Client: The target is an SH3 domain-containing protein from Chloroflexota: MTSNNEKPNADDLINVNNTVILTNLPEGQKVKLRDGSVAEVTANPRDGGWIFIKFIESPDDPSLVGTEDMAFAADVVGLVD

The starting minibinder is: SPSLEEAKRSVRIRVRRLRPRVERKIDRMEREYIAAVRASARGDAEEAIELIVMYFRRLRRRVRESIPKYEQRLLAEARAAAQ

Co-folded model of the target and the binder:
Amino acid sequence: MTSNNEKPNADDLINVNNTVILTNLPEGQKVKLRDGSVAEVTANPRDGGWIFIKFIESPDDPSLVGTEDMAFAADVVGLVD
Amino acid sequence: SPSLEEAKRSVRIRVRRLRPRVERKIDRMEREYIAAVRASARGDAEEAIELIVMYFRRLRRRVRESIPKYEQRLLAEARAAAQ
């Protein structure tokens, strides 16, 4: 039984393989990164390949908190609310 | 709260530090893609590598164009916060 994504706004953020789709992430959305960090989208050029972020939590490197970066699709492993 | 000029200077410093981090990430990604192609190829991987190089050249261009727009966004936010 296949479940199709008929028209959900939130479902446009994750593909069928549970991979986060960057293109439509709204500013303010929190994301989980591969290194365990949590970051907030500060700008999204809607390219689908990357987003601009600010680190909110970074257990392995707390000095990152508050700094900006660019996260590519491969770096983003989940959404956080 | 800091003066507007201090806030603008902070934005410019943060973006200036961001740029080399981004370039290093892109360089690493390209190296990884090329290495994966070489590991899977049985002979001449040259055409596949050329496609990867073109792809990353275009990616670098798009990213480099995006960073100044992001900076202008941050500067506009700093100005709005000072009012």

Consultant: All structures and binding outcomes here are computed predictions, not measurements.

Client: The first round changes the binder's first helix with Arg14→Asn and Lys25→Val, and its second with Leu59→Met. What happens?

Consultant: Predicted affinity is far lower, and no reliable bound structure emerges. In the starting design, Arg14 forms a salt bridge with the target's Glu68. Lys25 pairs with target Asp69, hydrogen-bonds to the Met70 backbone and rests on Phe72, while Leu59 covers target Trp50 and Phe72. Removing those positive charges plausibly hurts against an acidic surface, but the three changes can't be separated.

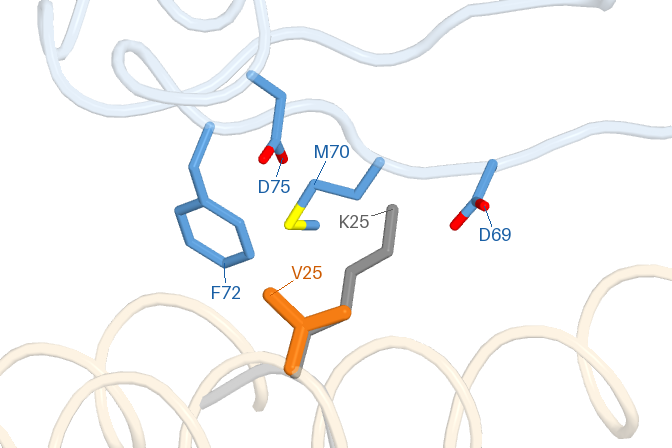
Lys25→Val is overlaid on the earlier pose near Asp69, Met70 and Phe72, with the old side chain gray, the new one orange and target residues blue. Dashes in these pictures mark polar contacts in a single prediction; a bond that most other predictions lack is treated as absent in the text.

Client: What about Arg14→His, Lys25→Leu and Leu74→Phe?

Consultant: This ranks far lower, again without a dependable pose. Leu74, on the second helix, only grazed the target's Glu68. The same positive charges disappear as before: histidine is shorter than arginine and mostly neutral, and leucine cannot form a salt bridge. That shared loss is a likely cause.

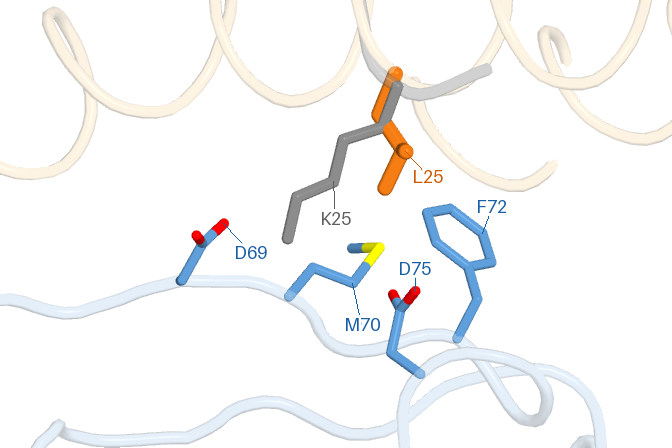
Lys25→Leu is overlaid on the earlier pose beside target Asp69, Met70 and Phe72.

Client: How do Ile26→Met and Ile67→Val fare?

Consultant: The prediction is about level, so the starting design remains the baseline. Methionine at 26 keeps isoleucine's contact with the target's Phe72, while position 67 shifts from target Met70 to Phe52. Both stay hydrophobic, which may explain the tolerance.

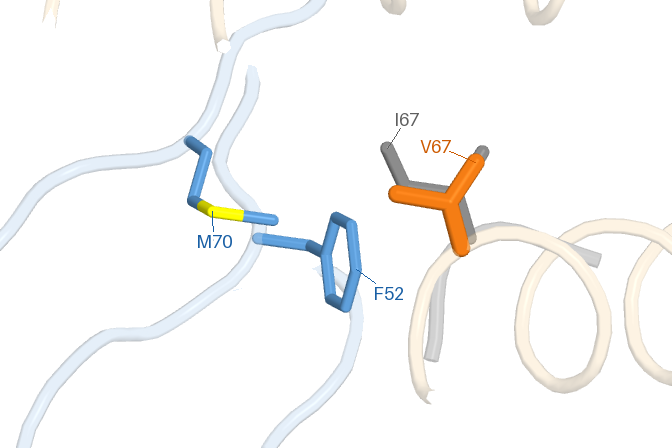
Ile67→Val appears with target Phe52 and Met70.

Client: And Ser66→Val by itself?

Consultant: It comes out far ahead in the prediction and becomes the baseline. On the second helix, serine sat against the target's Trp50 and Phe52, and valine touches the same rings. I infer that a nonpolar side chain suits this aromatic patch better than a small hydroxyl group. Elsewhere, the binder's Lys25 switches its salt bridge from target Asp69 to Asp75.

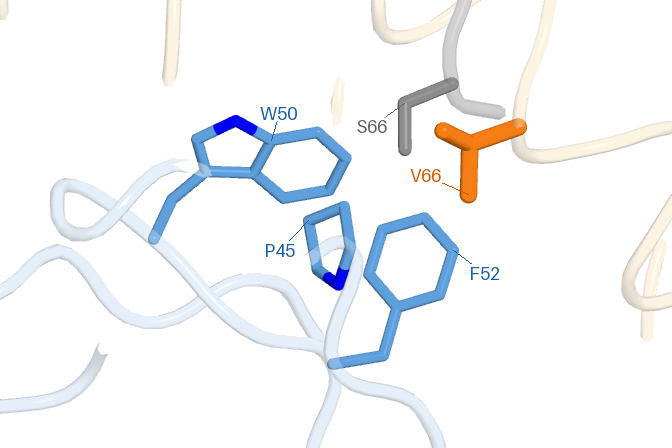
Ser66→Val is shown against target Pro45, Trp50 and Phe52.

Client: With valine in place, what does Arg14→Asn do alone?

Consultant: It is predicted to impair binding. Arginine lay along the target's Glu68 and paired with its charge, whereas asparagine makes no lasting target contact. Length and positive charge both seem useful here. The penalty is smaller than in the first round, though the baseline differs too.

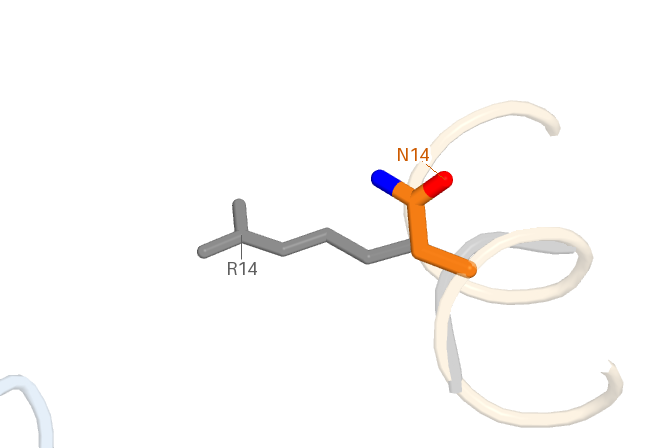
Arg14→Asn is shown with the old binder overlaid on the new pose and no target residue close enough to draw.

Client: What about Arg62→Ile, on the second helix?

Consultant: Predicted affinity is much lower. Arg62 reached a target loop, forming a salt bridge with Asp47 and a hydrogen bond to the Pro45 backbone. Isoleucine can do neither and merely brushes target Trp50. Those lost polar links probably account for the drop.

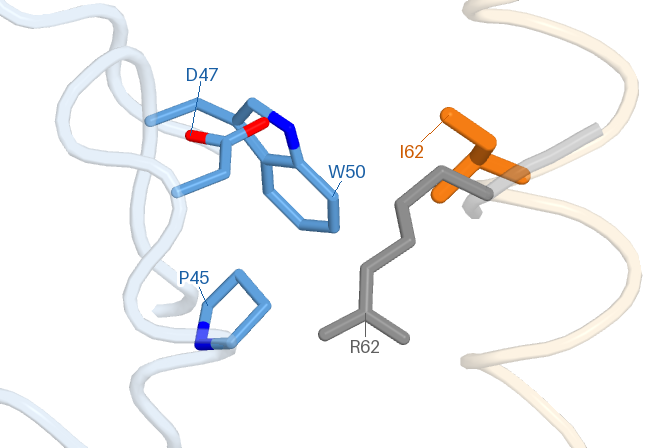
Arg62→Ile appears near target Pro45, Asp47 and Trp50.

Client: Suppose we combine Arg14→Gln and Leu18→His.

Consultant: The pair falls far behind in the prediction, with no trustworthy placement on the target. Glutamine lacks the charge that paired with target Glu68. One helical turn along, Leu18 nestled against target Phe52, Glu68 and Asp69, where a polar ring may fit poorly. Either change could contribute.

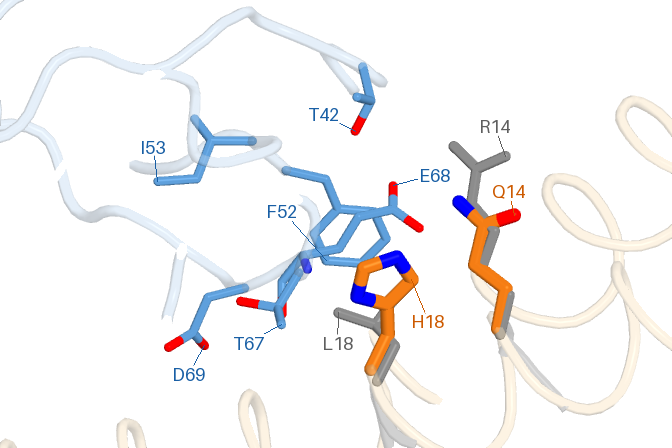
Leu18→His and Arg14→Gln are overlaid on the earlier pose near target Phe52, Glu68 and Asp69.

Client: Next come Arg28→Ala and Met29→Lys, both on the first helix.

Consultant: This design ranks higher, and both changes enter the baseline. Position 28 has no persistent target contact before or after. Lys29 keeps methionine's contact with the target's Phe72 and adds a salt bridge to Asp75, while the binder's Lys25 returns to target Asp69. Lysine's hydrocarbon stem and charged tip suit an aromatic ring beside an acid. That is a plausible source of the gain, though the alanine may help too.

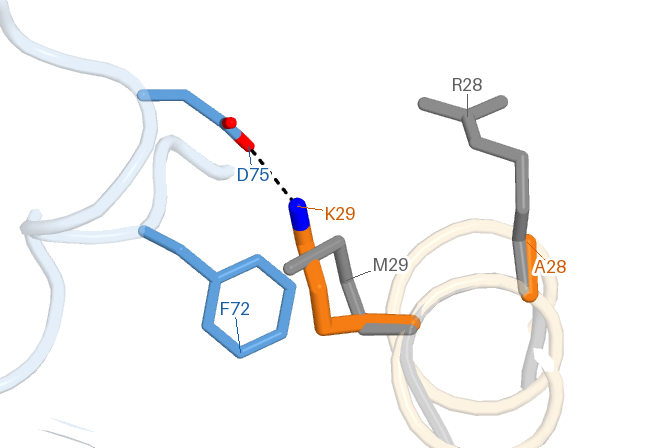
Met29→Lys and Arg28→Ala are shown with target Phe72 and Asp75, the old binder overlaid on the new pose.

Client: What do Arg14→Asn and Ile67→Val do on that baseline?

Consultant: Together they rank lower. Valine preserves isoleucine's contact with the target's Phe52, but asparagine again gives up the bridge to target Glu68. Since Arg14→Asn alone carried a similar penalty, it is the likelier cause.

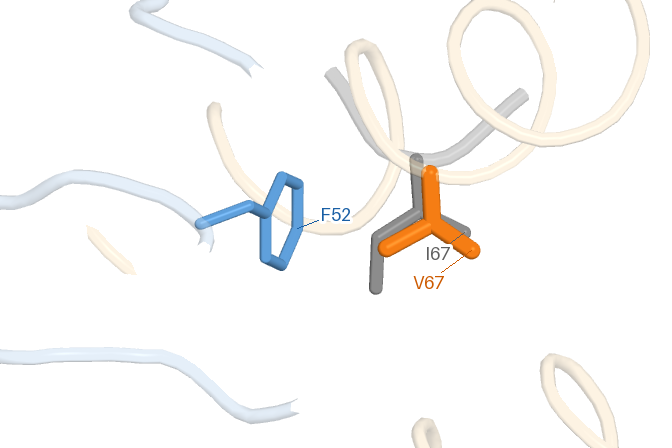
Ile67→Val is shown beside target Phe52.

Client: How about Leu59→Lys?

Consultant: It is predicted to impair binding severely. Leucine fitted against the target's Trp50, Met70 and Phe72. Lysine keeps Trp50 and gains a salt bridge to target Asp47, but leaves Met70 and Phe72, and the binder's Lys25 also loses touch with Phe72. A new charge pair apparently cannot repay the loss of central hydrophobic packing.

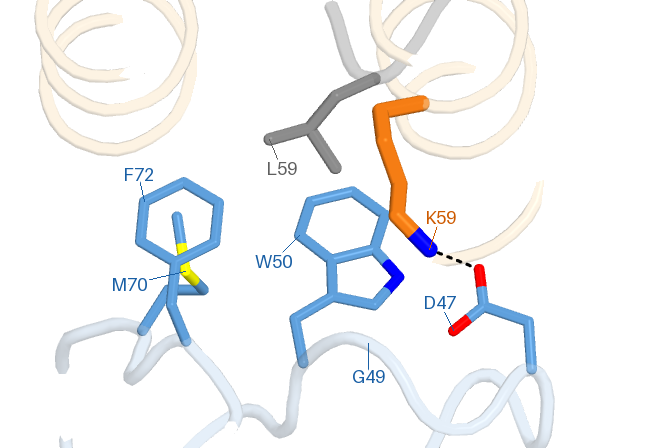
Leu59→Lys appears among target Asp47, Trp50, Met70 and Phe72.

Client: And Leu18→Asn, Lys25→Ala and Tyr33→Phe?

Consultant: Predicted affinity is far lower, and the bound arrangement is too uncertain to read. Asparagine puts a polar group where leucine met the target's Phe52. Alanine removes the side chain that spanned target Asp69, Met70 and Phe72. Phenylalanine lacks the hydroxyl with which Tyr33, also on the first helix, could bond to the backbone of target Ile14. Any of these may matter.

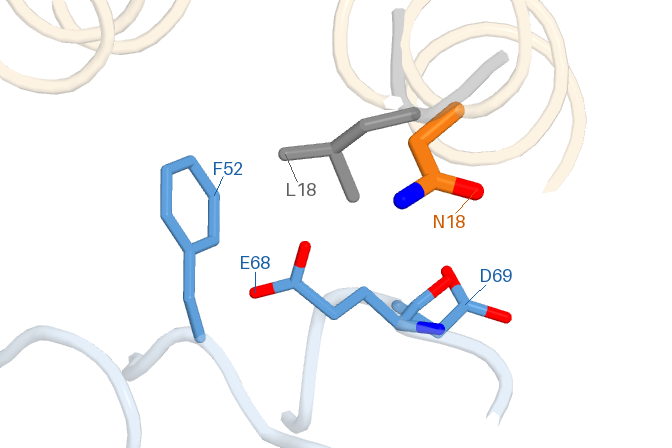
Leu18→Asn is overlaid on the earlier pose beside target Phe52, Glu68 and Asp69.

Client: What follows from Val22→Asn, Tyr33→Trp and Val66→Leu?

Consultant: The combination ranks much lower. On the first helix, Asn22 retains valine's contact with the target's Met70 and adds a hydrogen bond to its backbone. Trp33 still touches target Ile14 but loses the hydrogen bond there. Leu66 keeps target Trp50 and Phe52 but drops Pro45. Burying a polar asparagine or reshaping the fit at 66 could be costly, but neither is isolated.

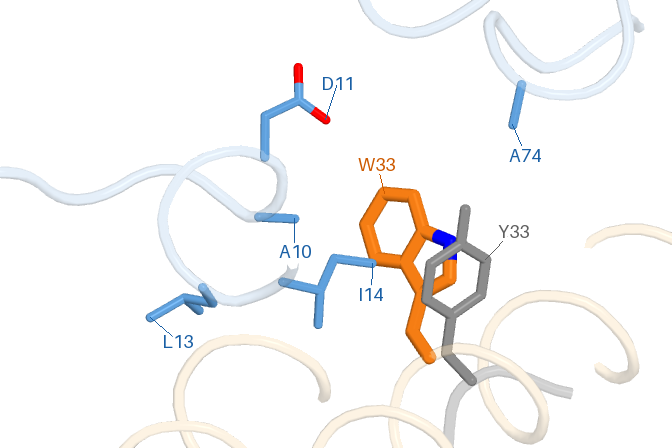
Tyr33→Trp is shown near target Ala10, Asp11 and Ile14.

Client: Now take Arg21→Glu, Val22→Ile and Phe56→Val.

Consultant: These come out far behind in the prediction. Arg21, on the first helix, touched the target's Thr67 and hydrogen-bonded to the Glu68 backbone. Glutamate loses both and brings a negative charge close to target Asp69. Ile22 adds target Phe52 to its Met70 contact, but on the second helix Val56 no longer reaches target Phe72. Repulsion and lost aromatic packing are both reasonable suspects.

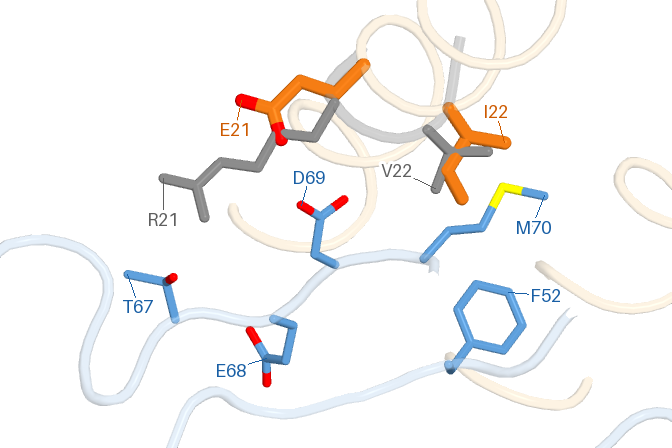
Val22→Ile and Arg21→Glu appear with target Phe52, Glu68, Asp69 and Met70.

Client: What about Arg21→Asn, Tyr55→Phe and Val66→Phe?

Consultant: Predicted affinity is higher, and all three join the baseline. Asn21 keeps the hydrogen bond to the target's Glu68 backbone and rests against Asp69, so a positive charge seems dispensable there. Phe55, on the second helix, gives up tyrosine's contacts with target Ala10, Asp11 and Ile14. Phe66 covers target Pro45, Trp50 and Phe52 as valine did, and extends to Ala43. That broader coverage may drive the gain, though no variant separates it. Meanwhile, the binder's Arg62 loses most of its contact with the target loop.

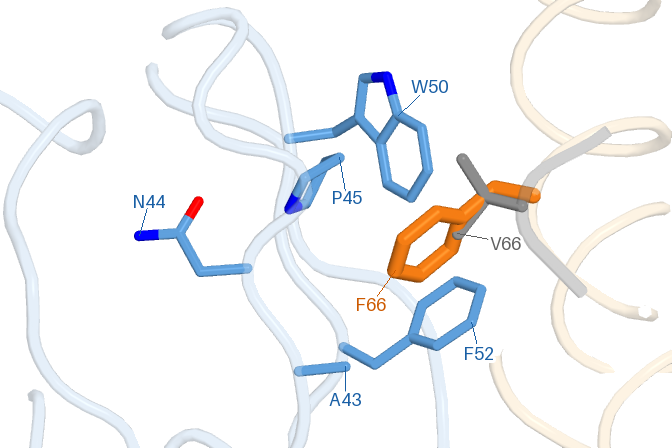
Val66→Phe is shown against target Ala43, Pro45, Trp50 and Phe52.

Client: How do Arg14→His, Glu32→Arg and Arg62→Gly compare?

Consultant: They rank far lower. His14 hydrogen-bonds to the target's Glu68, replacing arginine's salt bridge. Glu32, on the first helix, paired with target Arg34, whereas arginine there finds no stable partner. Position 62 has only marginal contact before and after, but glycine could destabilize the helix. Lost charge pairing and a looser helix may both contribute.

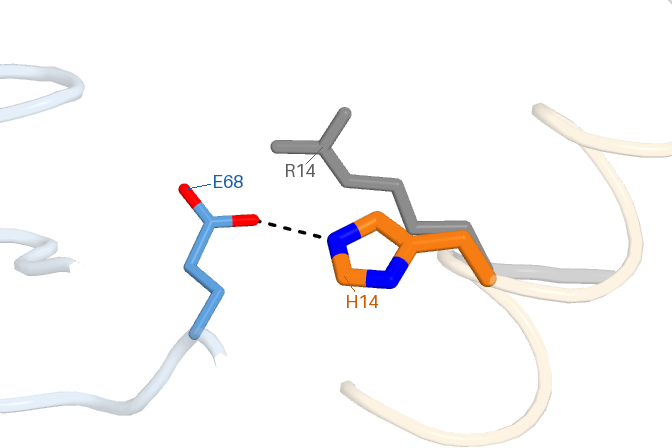
Arg14→His is shown with target Glu68, the old binder overlaid on the new pose.

Client: And Leu18→Ile with Leu59→Met?

Consultant: This is predicted to impair binding. Ile18 keeps the target's Phe52 and Glu68 but loses Asp69. Met59 keeps target Trp50 and Phe72 but loses Met70. The binder's Phe56 also parts from target Phe72. Both replacements are hydrophobic, so shape seems to matter at one or both sites.

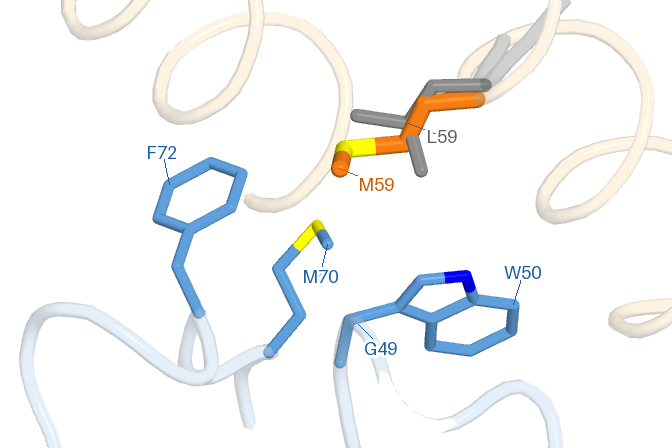
Leu59→Met appears near target Trp50, Met70 and Phe72, with the old binder overlaid on the new pose.

Client: What about Arg14→Phe, Lys25→Phe and Phe66→Met?

Consultant: The design falls far behind in the prediction, with no convincing bound pose. The phenylalanines cannot reproduce the salt bridges to target Glu68 and Asp69, and methionine removes the ring that covered the patch around target Trp50. The individual costs are unknown.

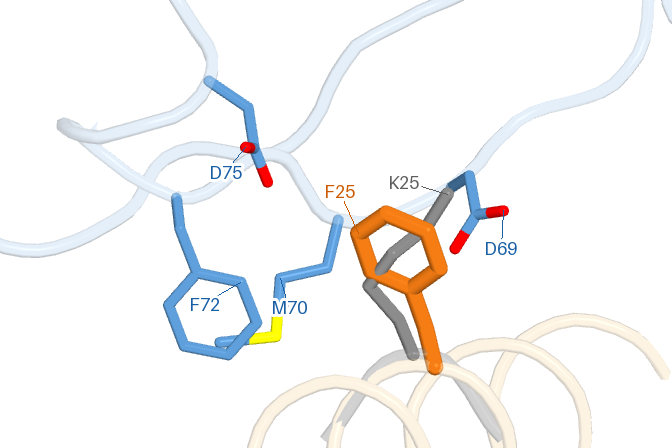
Lys25→Phe is overlaid on the earlier pose beside target Asp69, Met70 and Phe72.

Client: Which design is best overall?

Consultant: The baseline from round fourteen, which carries Arg21→Asn, Arg28→Ala, Met29→Lys, Tyr55→Phe and, by way of valine, Ser66→Phe. Its predicted affinity is far higher than the starting design's, and its interface is modelled with confidence.

Its sequence is: SPSLEEAKRSVRIRVRRLRPNVERKIDAKEREYIAAVRASARGDAEEAIELIVMFFRRLRRRVREFIPKYEQRLLAEARAAAQ

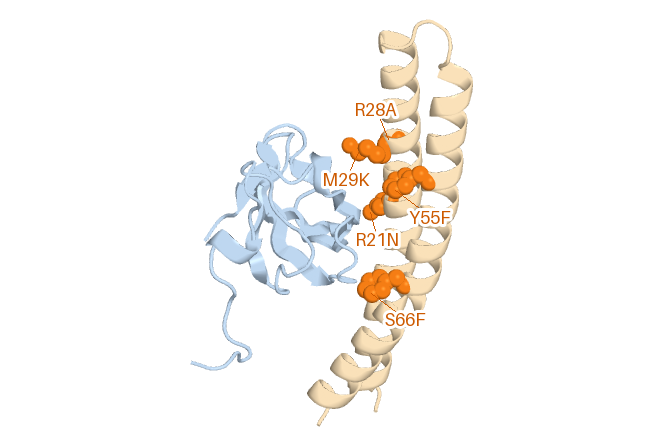
The final complex shows the target in pale blue, the binder in pale orange and side chains that differ from the start as orange spheres.

Client: So what does this target want from a binder?

Consultant: The predictions favor hydrophobic coverage of the target's Trp50, Phe52, Met70 and Phe72. The binder supplies it with leucines at 18 and 59, Val22, Ile26, Phe56, Val63, Ile67 and a nonpolar residue at 66, phenylalanine in the best design.

Around that center, they favor complementary charges: binder Arg14 with target Glu68, Lys25 with Asp69, Lys29 with Asp75, and Glu32 with Arg34. Neutral Asn21 suffices to bond to the target's Glu68 backbone. Binder Tyr70 hydrogen-bonds to target Thr42 and Glu68, and binder Arg73 pairs with target Glu27, though neither position is varied.

The single changes argue against a short, neutral side chain at binder position 14, lysine at 59 and isoleucine at 62. With less certainty, the combined changes argue against removing the charge at 25, polar residues at 18 or 22, and an acid at 21 facing the target's Asp69.